# A minibinder against a DUF6933 domain

The surface covered by this binder runs from a strand and its adjoining loop, across the end of a helix, to a stretch of loops and helices bearing aromatic and charged side chains. It belongs to a DUF6933 domain-containing protein from Eggerthellaceae, and the sequence shown may be just one domain of that protein.

Target sequence: MEIGLTDGLRKFAKMKPLPAAAETGPFFCWDANRVDVGGRKLLIVSNASNRLCAVSRMKGSDWAKIEAIAPQLIADAMMTGGASYEDYLAYMGAAGGISLSKTHGKKPLGCLSEIGNFLLPGEIDMGETIQLRLMERLNSEWICHCPTRRDYGRPCEWLAEDLAERGLRR

Starting binder, 72 residues: MSRYLRPGFTDEEAALLDALDRLERALRRKNGGKNILANFDKLSPEDAAFYRAIQDAKQAVKFQHYQRRKAE

The two are predicted to dock like this:
Amino acid sequence: MEIGLTDGLRKFAKMKPLPAAAETGPFFCWDANRVDVGGRKLLIVSNASNRLCAVSRMKGSDWAKIEAIAPQLIADAMMTGGASYEDYLAYMGAAGGISLSKTHGKKPLGCLSEIGNFLLPGEIDMGETIQLRLMERLNSEWICHCPTRRDYGRPCEWLAEDLAERGLRR
Amino acid sequence: MSRYLRPGFTDEEAALLDALDRLERALRRKNGGKNILANFDKLSPEDAAFYRAIQDAKQAVKFQHYQRRKAE
Repeated sequence: MEIGLTDGLRKFAKMKPLPAAAETGPFFCWDANRVDVGGRKLLIVSNASNRLCAVSRMKGSDWAKIEAIAPQLIADAMMTGGASYEDYLAYMGAAGGISLSKTHGKKPLGCLSEIGNFLLPGEIDMGETIQLRLMERLNSEWICHCPTRRDYGRPCEWLAEDLAERGLRR
Repeated sequence: MSRYLRPGFTDEEAALLDALDRLERALRRKNGGKNILANFDKLSPEDAAFYRAIQDAKQAVKFQHYQRRKAE
């Protein structure tokens, strides 16, 4: 799978330029950005096919470790979206390893402007890096738009469709 | 044309979402044109509550649209 970083996130994380996006299957494409909420900095990673989100509160040197954290972020995103651990393992087998790239398409994360009520400071767990409770709410409650979808939907429902369509859900 | 009509919102739903977008833009202008969420801790209690209400209302309209489309 391929995780596209916005130029702003890459520069903030002090990373070298990344290769152009090469993955074309939206289910295997994720895009990431930094979102600031008050004095907190969040890494948000979202799937291009189903808008499943991972949310991590990041500090200092954490930003250099995005690739190392990514396996757990993807696993937690999928499970908060209703996937089993077995579904995740099947996904990783089909997707291959994790690599970083430039973002996929135009405005790949434009939908993040619509999740402000999920990200309010009171919703952020200051004791945790990975924001599992916030992700549970976002992946099961957010009514969102996705460019690859015909209508508004929920990340958890689109995840189930993606898994079934590719024969990954048992 | 409203950006909400392309996804198949009703005229009433689209008009409401457009009005909520206008209110959010007005709230941003009142607070110096800065990103509201990034500066949320600097909002007055009234403006913070208003931002929350705008976002909740937008989700409620989208949820109603979603439910209507599921019933079709």

All structures here are predicted, and every effect comes from comparing modelled interfaces, with nothing measured. Each design makes one substitution in the parent sequence, meaning the best binder so far, and is judged against it.

## The central loop and the third helix

The first design makes F40K in the binder's central loop, where Phe40 lies against the target's Leu120 and Pro121. The substitution is computed to be favorable and enters the parent sequence. Lys40 hydrogen-bonds to the target backbone at Gly116, Asn117 and Leu119. A helix ends here, and its exposed carbonyls probably suit a positively charged amine. The binder also repositions: its Leu37 leaves the target's Val37 and Gly38, while its Arg52 forms a salt bridge with target Glu123, though near the like charge of Arg137.

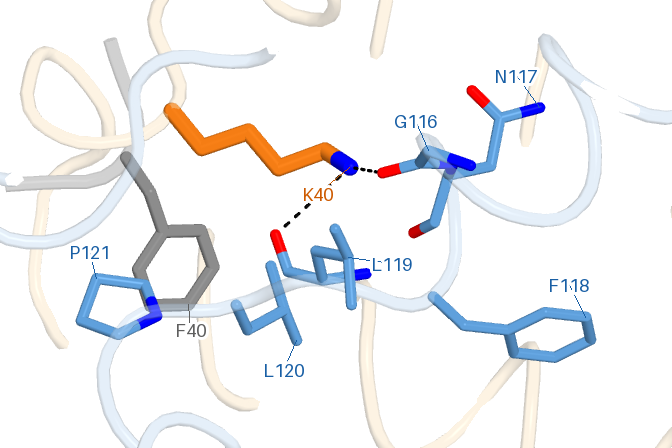
F40K beside target Gly116 to Pro121, with the old side chain gray, the new one orange and target residues blue. Dashes in these pictures mark polar contacts in a single prediction; some don't hold up in repeat predictions, and the text doesn't count them.

In the binder's third helix, Phe63 rests on target Ile143. F63E is computed to be neutral, so the parent keeps Phe63. The glutamate gives up that contact for a salt bridge with target Arg154, and the two may be of similar worth.

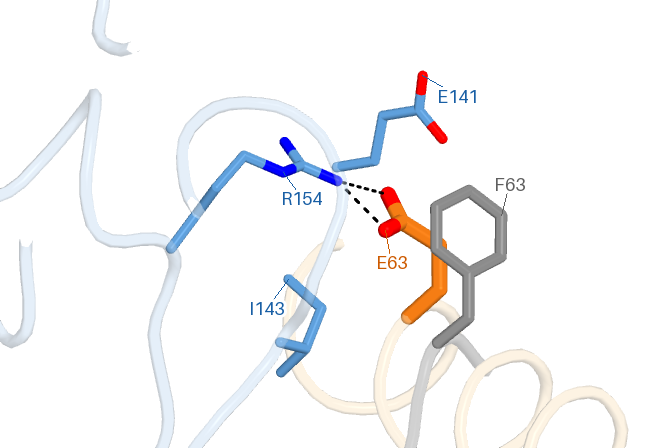
F63E with target Glu141, Ile143 and Arg154.

Nearby, the binder's His65 touches and hydrogen-bonds to target Asp151. Replacing it in H65F is computed to be unfavorable. Phe65 lies against target Tyr152, but its ring has no donor for the aspartate, which likely explains the cost.

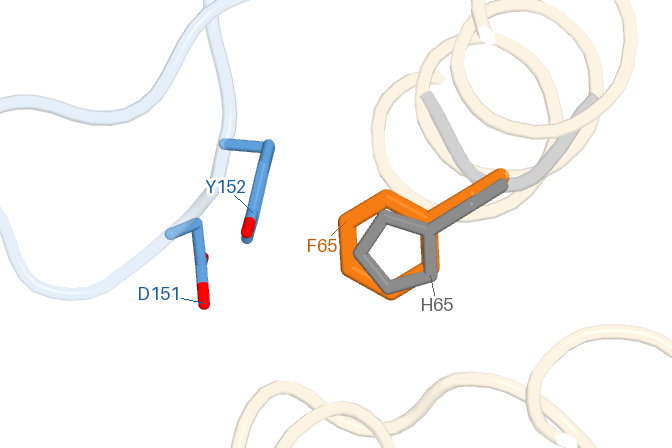
H65F with target Asp151 and Tyr152.

L37W enlarges a binder loop residue that now contacts target Asn117. The computed effect is neutral, and Leu37 stays. Tryptophan meets the same asparagine, so its extra surface seems to find nothing more to cover.

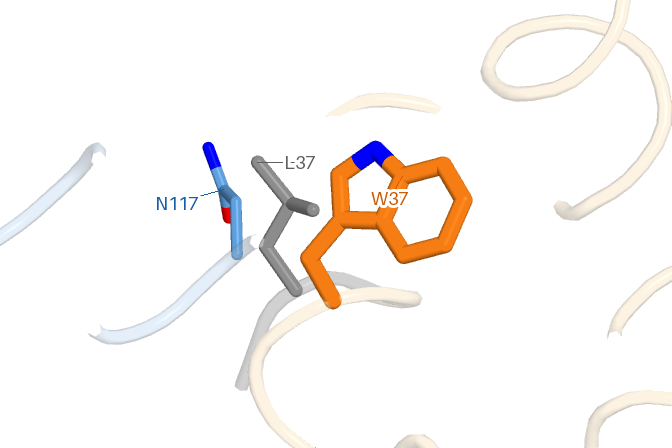
L37W with target Asn117.

## Along the face of the third helix

The binder's Lys62 lies against target Ile143 and Tyr152. Shortening it with K62A is computed to be unfavorable. Alanine still reaches both residues, but binder Pro7 loses contact with Tyr152, and His65 sits less closely against Asp151. The long lysine chain may fill space that helps seat these neighbors.

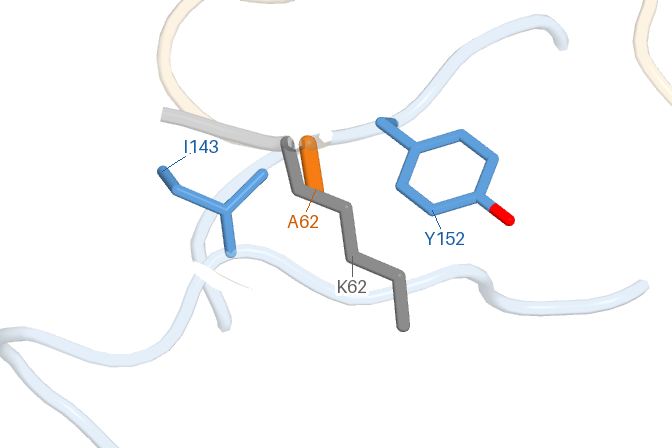
K62A with target Ile143 and Tyr152.

Further along, the binder's Arg69 forms a salt bridge with target Asp151. R69Y is computed to be unfavorable. Tyrosine touches the aspartate without pairing with its charge, and binder His65 loses its hydrogen bond to it as well. The two binder residues appear to hold this carboxylate together.

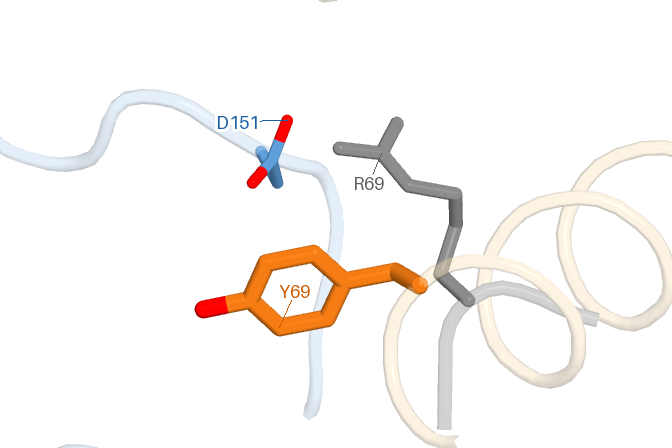
R69Y with target Asp151.

Q55M replaces a binder glutamine that contacts target Phe118. The result is computed to be neutral, leaving the parent unchanged. Methionine lies against target Asn117 instead, apparently trading one contact for another of similar value.

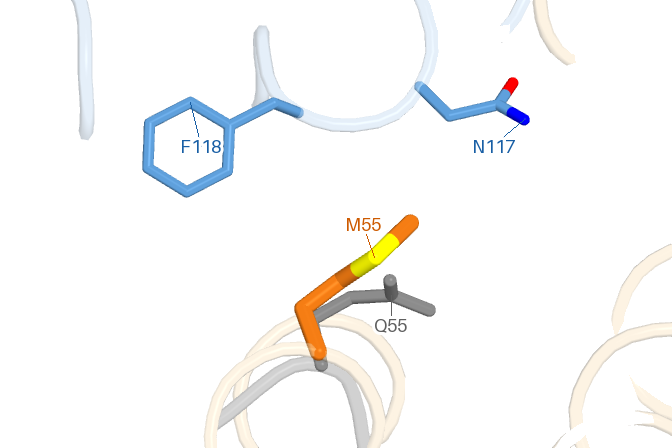
Q55M with target Asn117 and Phe118.

One turn away, the binder's Gln59 nestles against target Trp142 and Ile143 and hydrogen-bonds to the backbone of Ile143. Here Q59D is computed to be unfavorable. Aspartate only grazes target Phe118 and Trp142, and the hydrogen bond disappears. It is probably too short, and its charge is a poor match for these nonpolar neighbors.

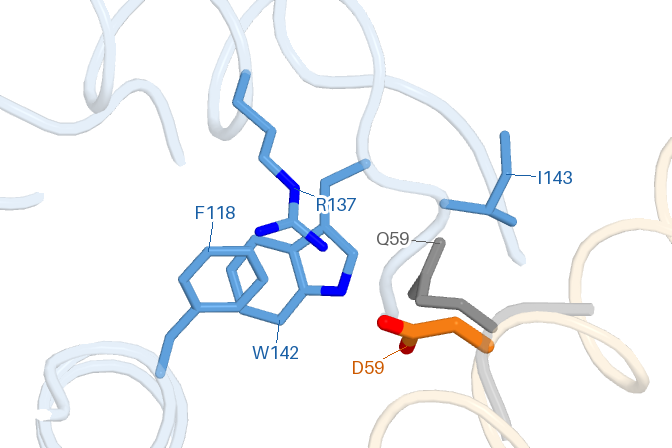
Q59D with target Phe118, Arg137, Trp142 and Ile143.

## The binder's amino-terminal segment

Tyr4, in the binder's first helix, makes only glancing contact with target Tyr152. The Y4L design is computed to be unfavorable. Leu4 has no consistent partner on the target, and binder Pro7 also comes away from Tyr152. The tyrosine may help position this segment, which would matter more than its own light contact suggests.

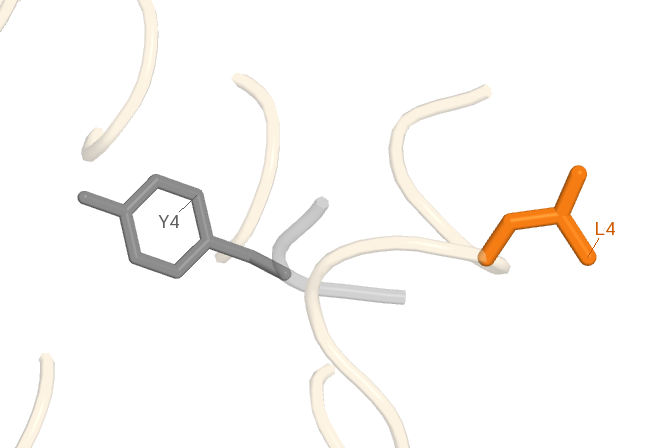
Y4L, with the old binder superimposed on the new pose and no target residue near enough to draw.

In the following loop, the binder's Phe9 also lies against target Tyr152. Exchanging it in F9M is computed to be unfavorable. Methionine keeps the contact and binder Arg6 joins in, but Pro7 again loses touch. A flat, rigid ring plausibly supports this cluster better than a flexible chain.

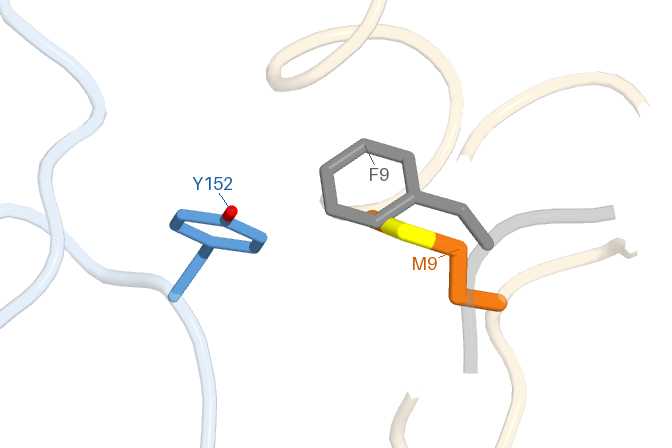
F9M with target Tyr152.

## Around the target's Phe118

Q55L returns to the binder glutamine that touches target Phe118. It is computed to be favorable, and Leu55 joins Lys40 in the parent sequence. Leucine only brushes target Asn117, Phe118 and Trp142. Binder Arg52 gains contact with target Leu120, but it also does so in designs that bring no benefit, so the contacts do not readily explain the gain. Since methionine is neutral here, leucine's compact, branched shape may matter more than nonpolar character alone.

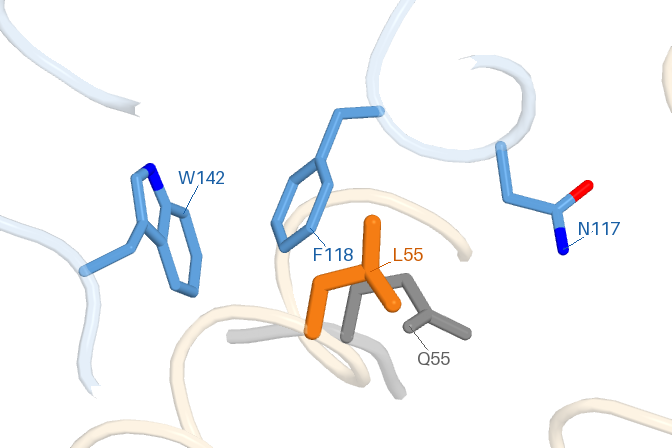
Q55L with target Asn117, Phe118 and Trp142.

In this parent, the binder's Lys40 touches target Val37 and Pro121 and hydrogen-bonds to the backbone of Gly116 and Leu119. Restoring the original residue with K40F is computed to be strongly unfavorable. Phenylalanine returns to target Leu120 and Pro121, and binder Asp41 loses its hydrogen bonds to the backbone of target Gly38 and Gly39. Binder residues 37 and 38 regain backbone bonds to the target's strand and loop, evidently without compensating. Lysine thus seems to anchor the arrangement of the whole loop.

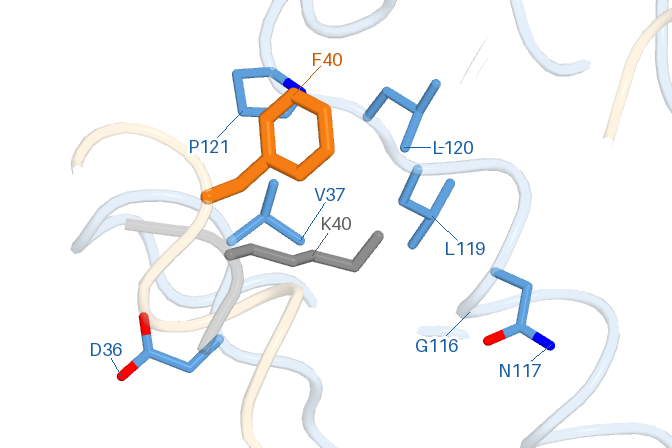
K40F with target Val37, Gly116, Leu119, Leu120 and Pro121.

Q59M revisits the binder glutamine that contacts target Trp142 and Ile143 and bonds to the latter's backbone. This design is computed to be strongly unfavorable. Methionine lies against target Phe118, Trp142 and Ile143, yet the hydrogen bond is gone. Aspartate and methionine differ in size and charge but both lack a side-chain donor, which points to the glutamine amide as the feature that counts.

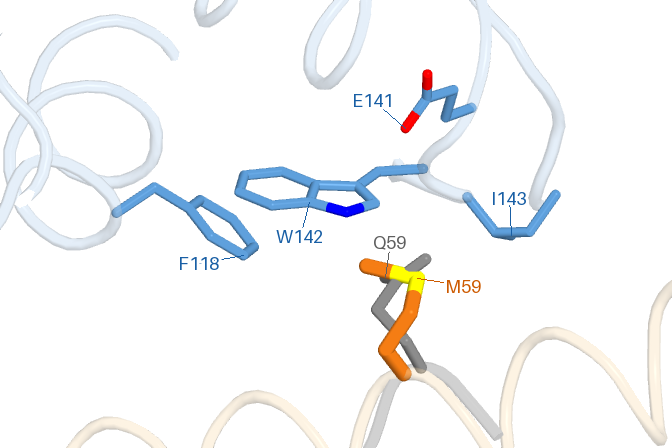
Q59M with target Phe118, Glu141, Trp142 and Ile143.

## The edges of the interface

The binder's Pro7, in the first helix, rests against target Tyr152. P7H is computed to be favorable and is carried into the parent sequence. Histidine touches the same tyrosine, and its aromatic ring may offer a better surface than proline does. Binder Asp41 also gains contact with target Val37, but that occurs in unfavorable designs too, so the cause remains uncertain.

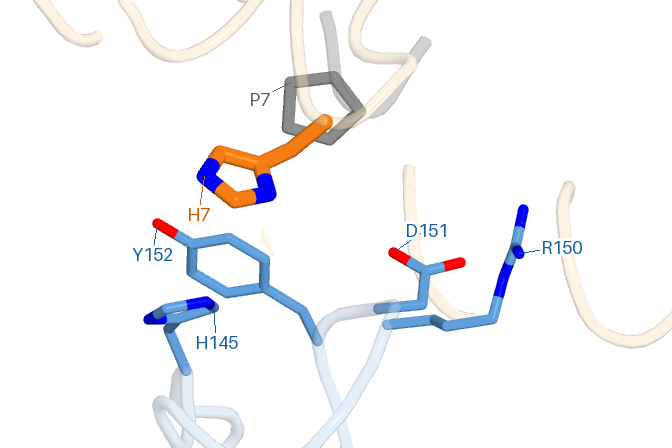
P7H with target His145, Arg150, Asp151 and Tyr152.

Arg28, in the binder's second helix, just reaches target Asn117. Trimming it with R28A is computed to be unfavorable. Alanine makes no lasting target contact, and the backbone of binder Asn35 loses its hydrogen bond to Asn117, although Lys40 gains contact with target Leu119. The arginine may help hold the neighboring loop in place.

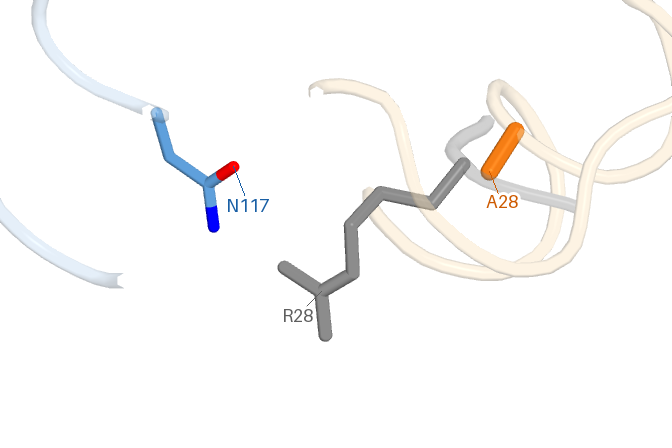
R28A with target Asn117.

Within that loop, the binder's Ile36 touches target Ser113. For I36Q the computed effect is neutral, and isoleucine is retained. Glutamine keeps the contact and adds a hydrogen bond to the serine, perhaps worth little more than the bonds to water it replaces.

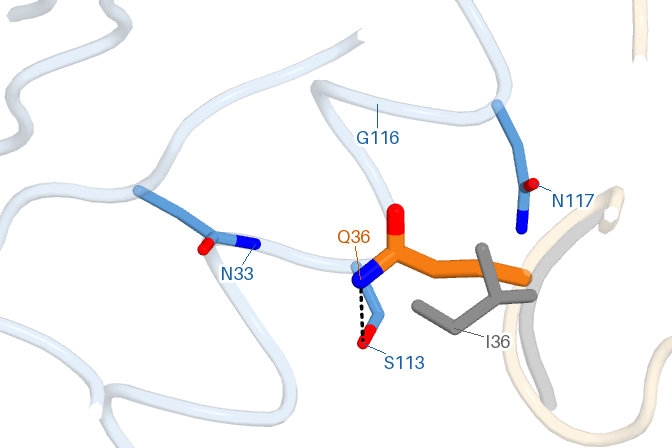
I36Q with target Ser113, Gly116 and Asn117.

## What this target wants from a binder

The best design combines F40K, Q55L and P7H. It is computed to be far more favorable than the starting binder, and its interface is predicted with confidence.

Final binder: MSRYLRHGFTDEEAALLDALDRLERALRRKNGGKNILANKDKLSPEDAAFYRAILDAKQAVKFQHYQRRKAE

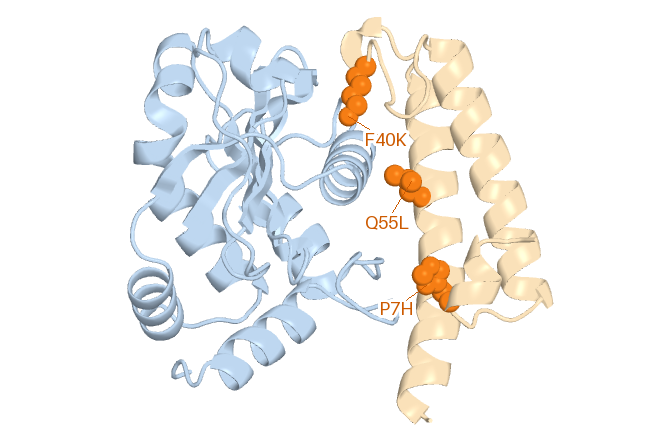
The final complex, with the target pale blue, the binder pale orange and side chains that differ from the start as orange spheres.

The predictions favor side chains that hydrogen-bond to the target's backbone. Binder position 40 does best with lysine, reaching target Gly116 and Leu119, and position 59 with glutamine, reaching target Ile143. Nonpolar replacements at these positions bring the largest computed losses, even when they touch several target residues.

Around target Tyr152, the predictions favor rings at binder positions 4, 7 and 9, as Tyr4, His7 and Phe9, along with the long chain of Lys62. Target Asp151 is best served by a donor and a positive charge, from binder His65 and Arg69. Binder Tyr66 spans target Ile143, Arg154 and Glu157, though its contribution is untested. Leucine is preferred at binder position 55, while positions 36, 37 and 63 tolerate the substitutions tried without gaining from them.

The changes to avoid are those that remove these hydrogen bonds, shorten Lys62, or discard lightly contacting binder residues such as Tyr4 and Arg28, which appear to support their neighbors in the modelled interface.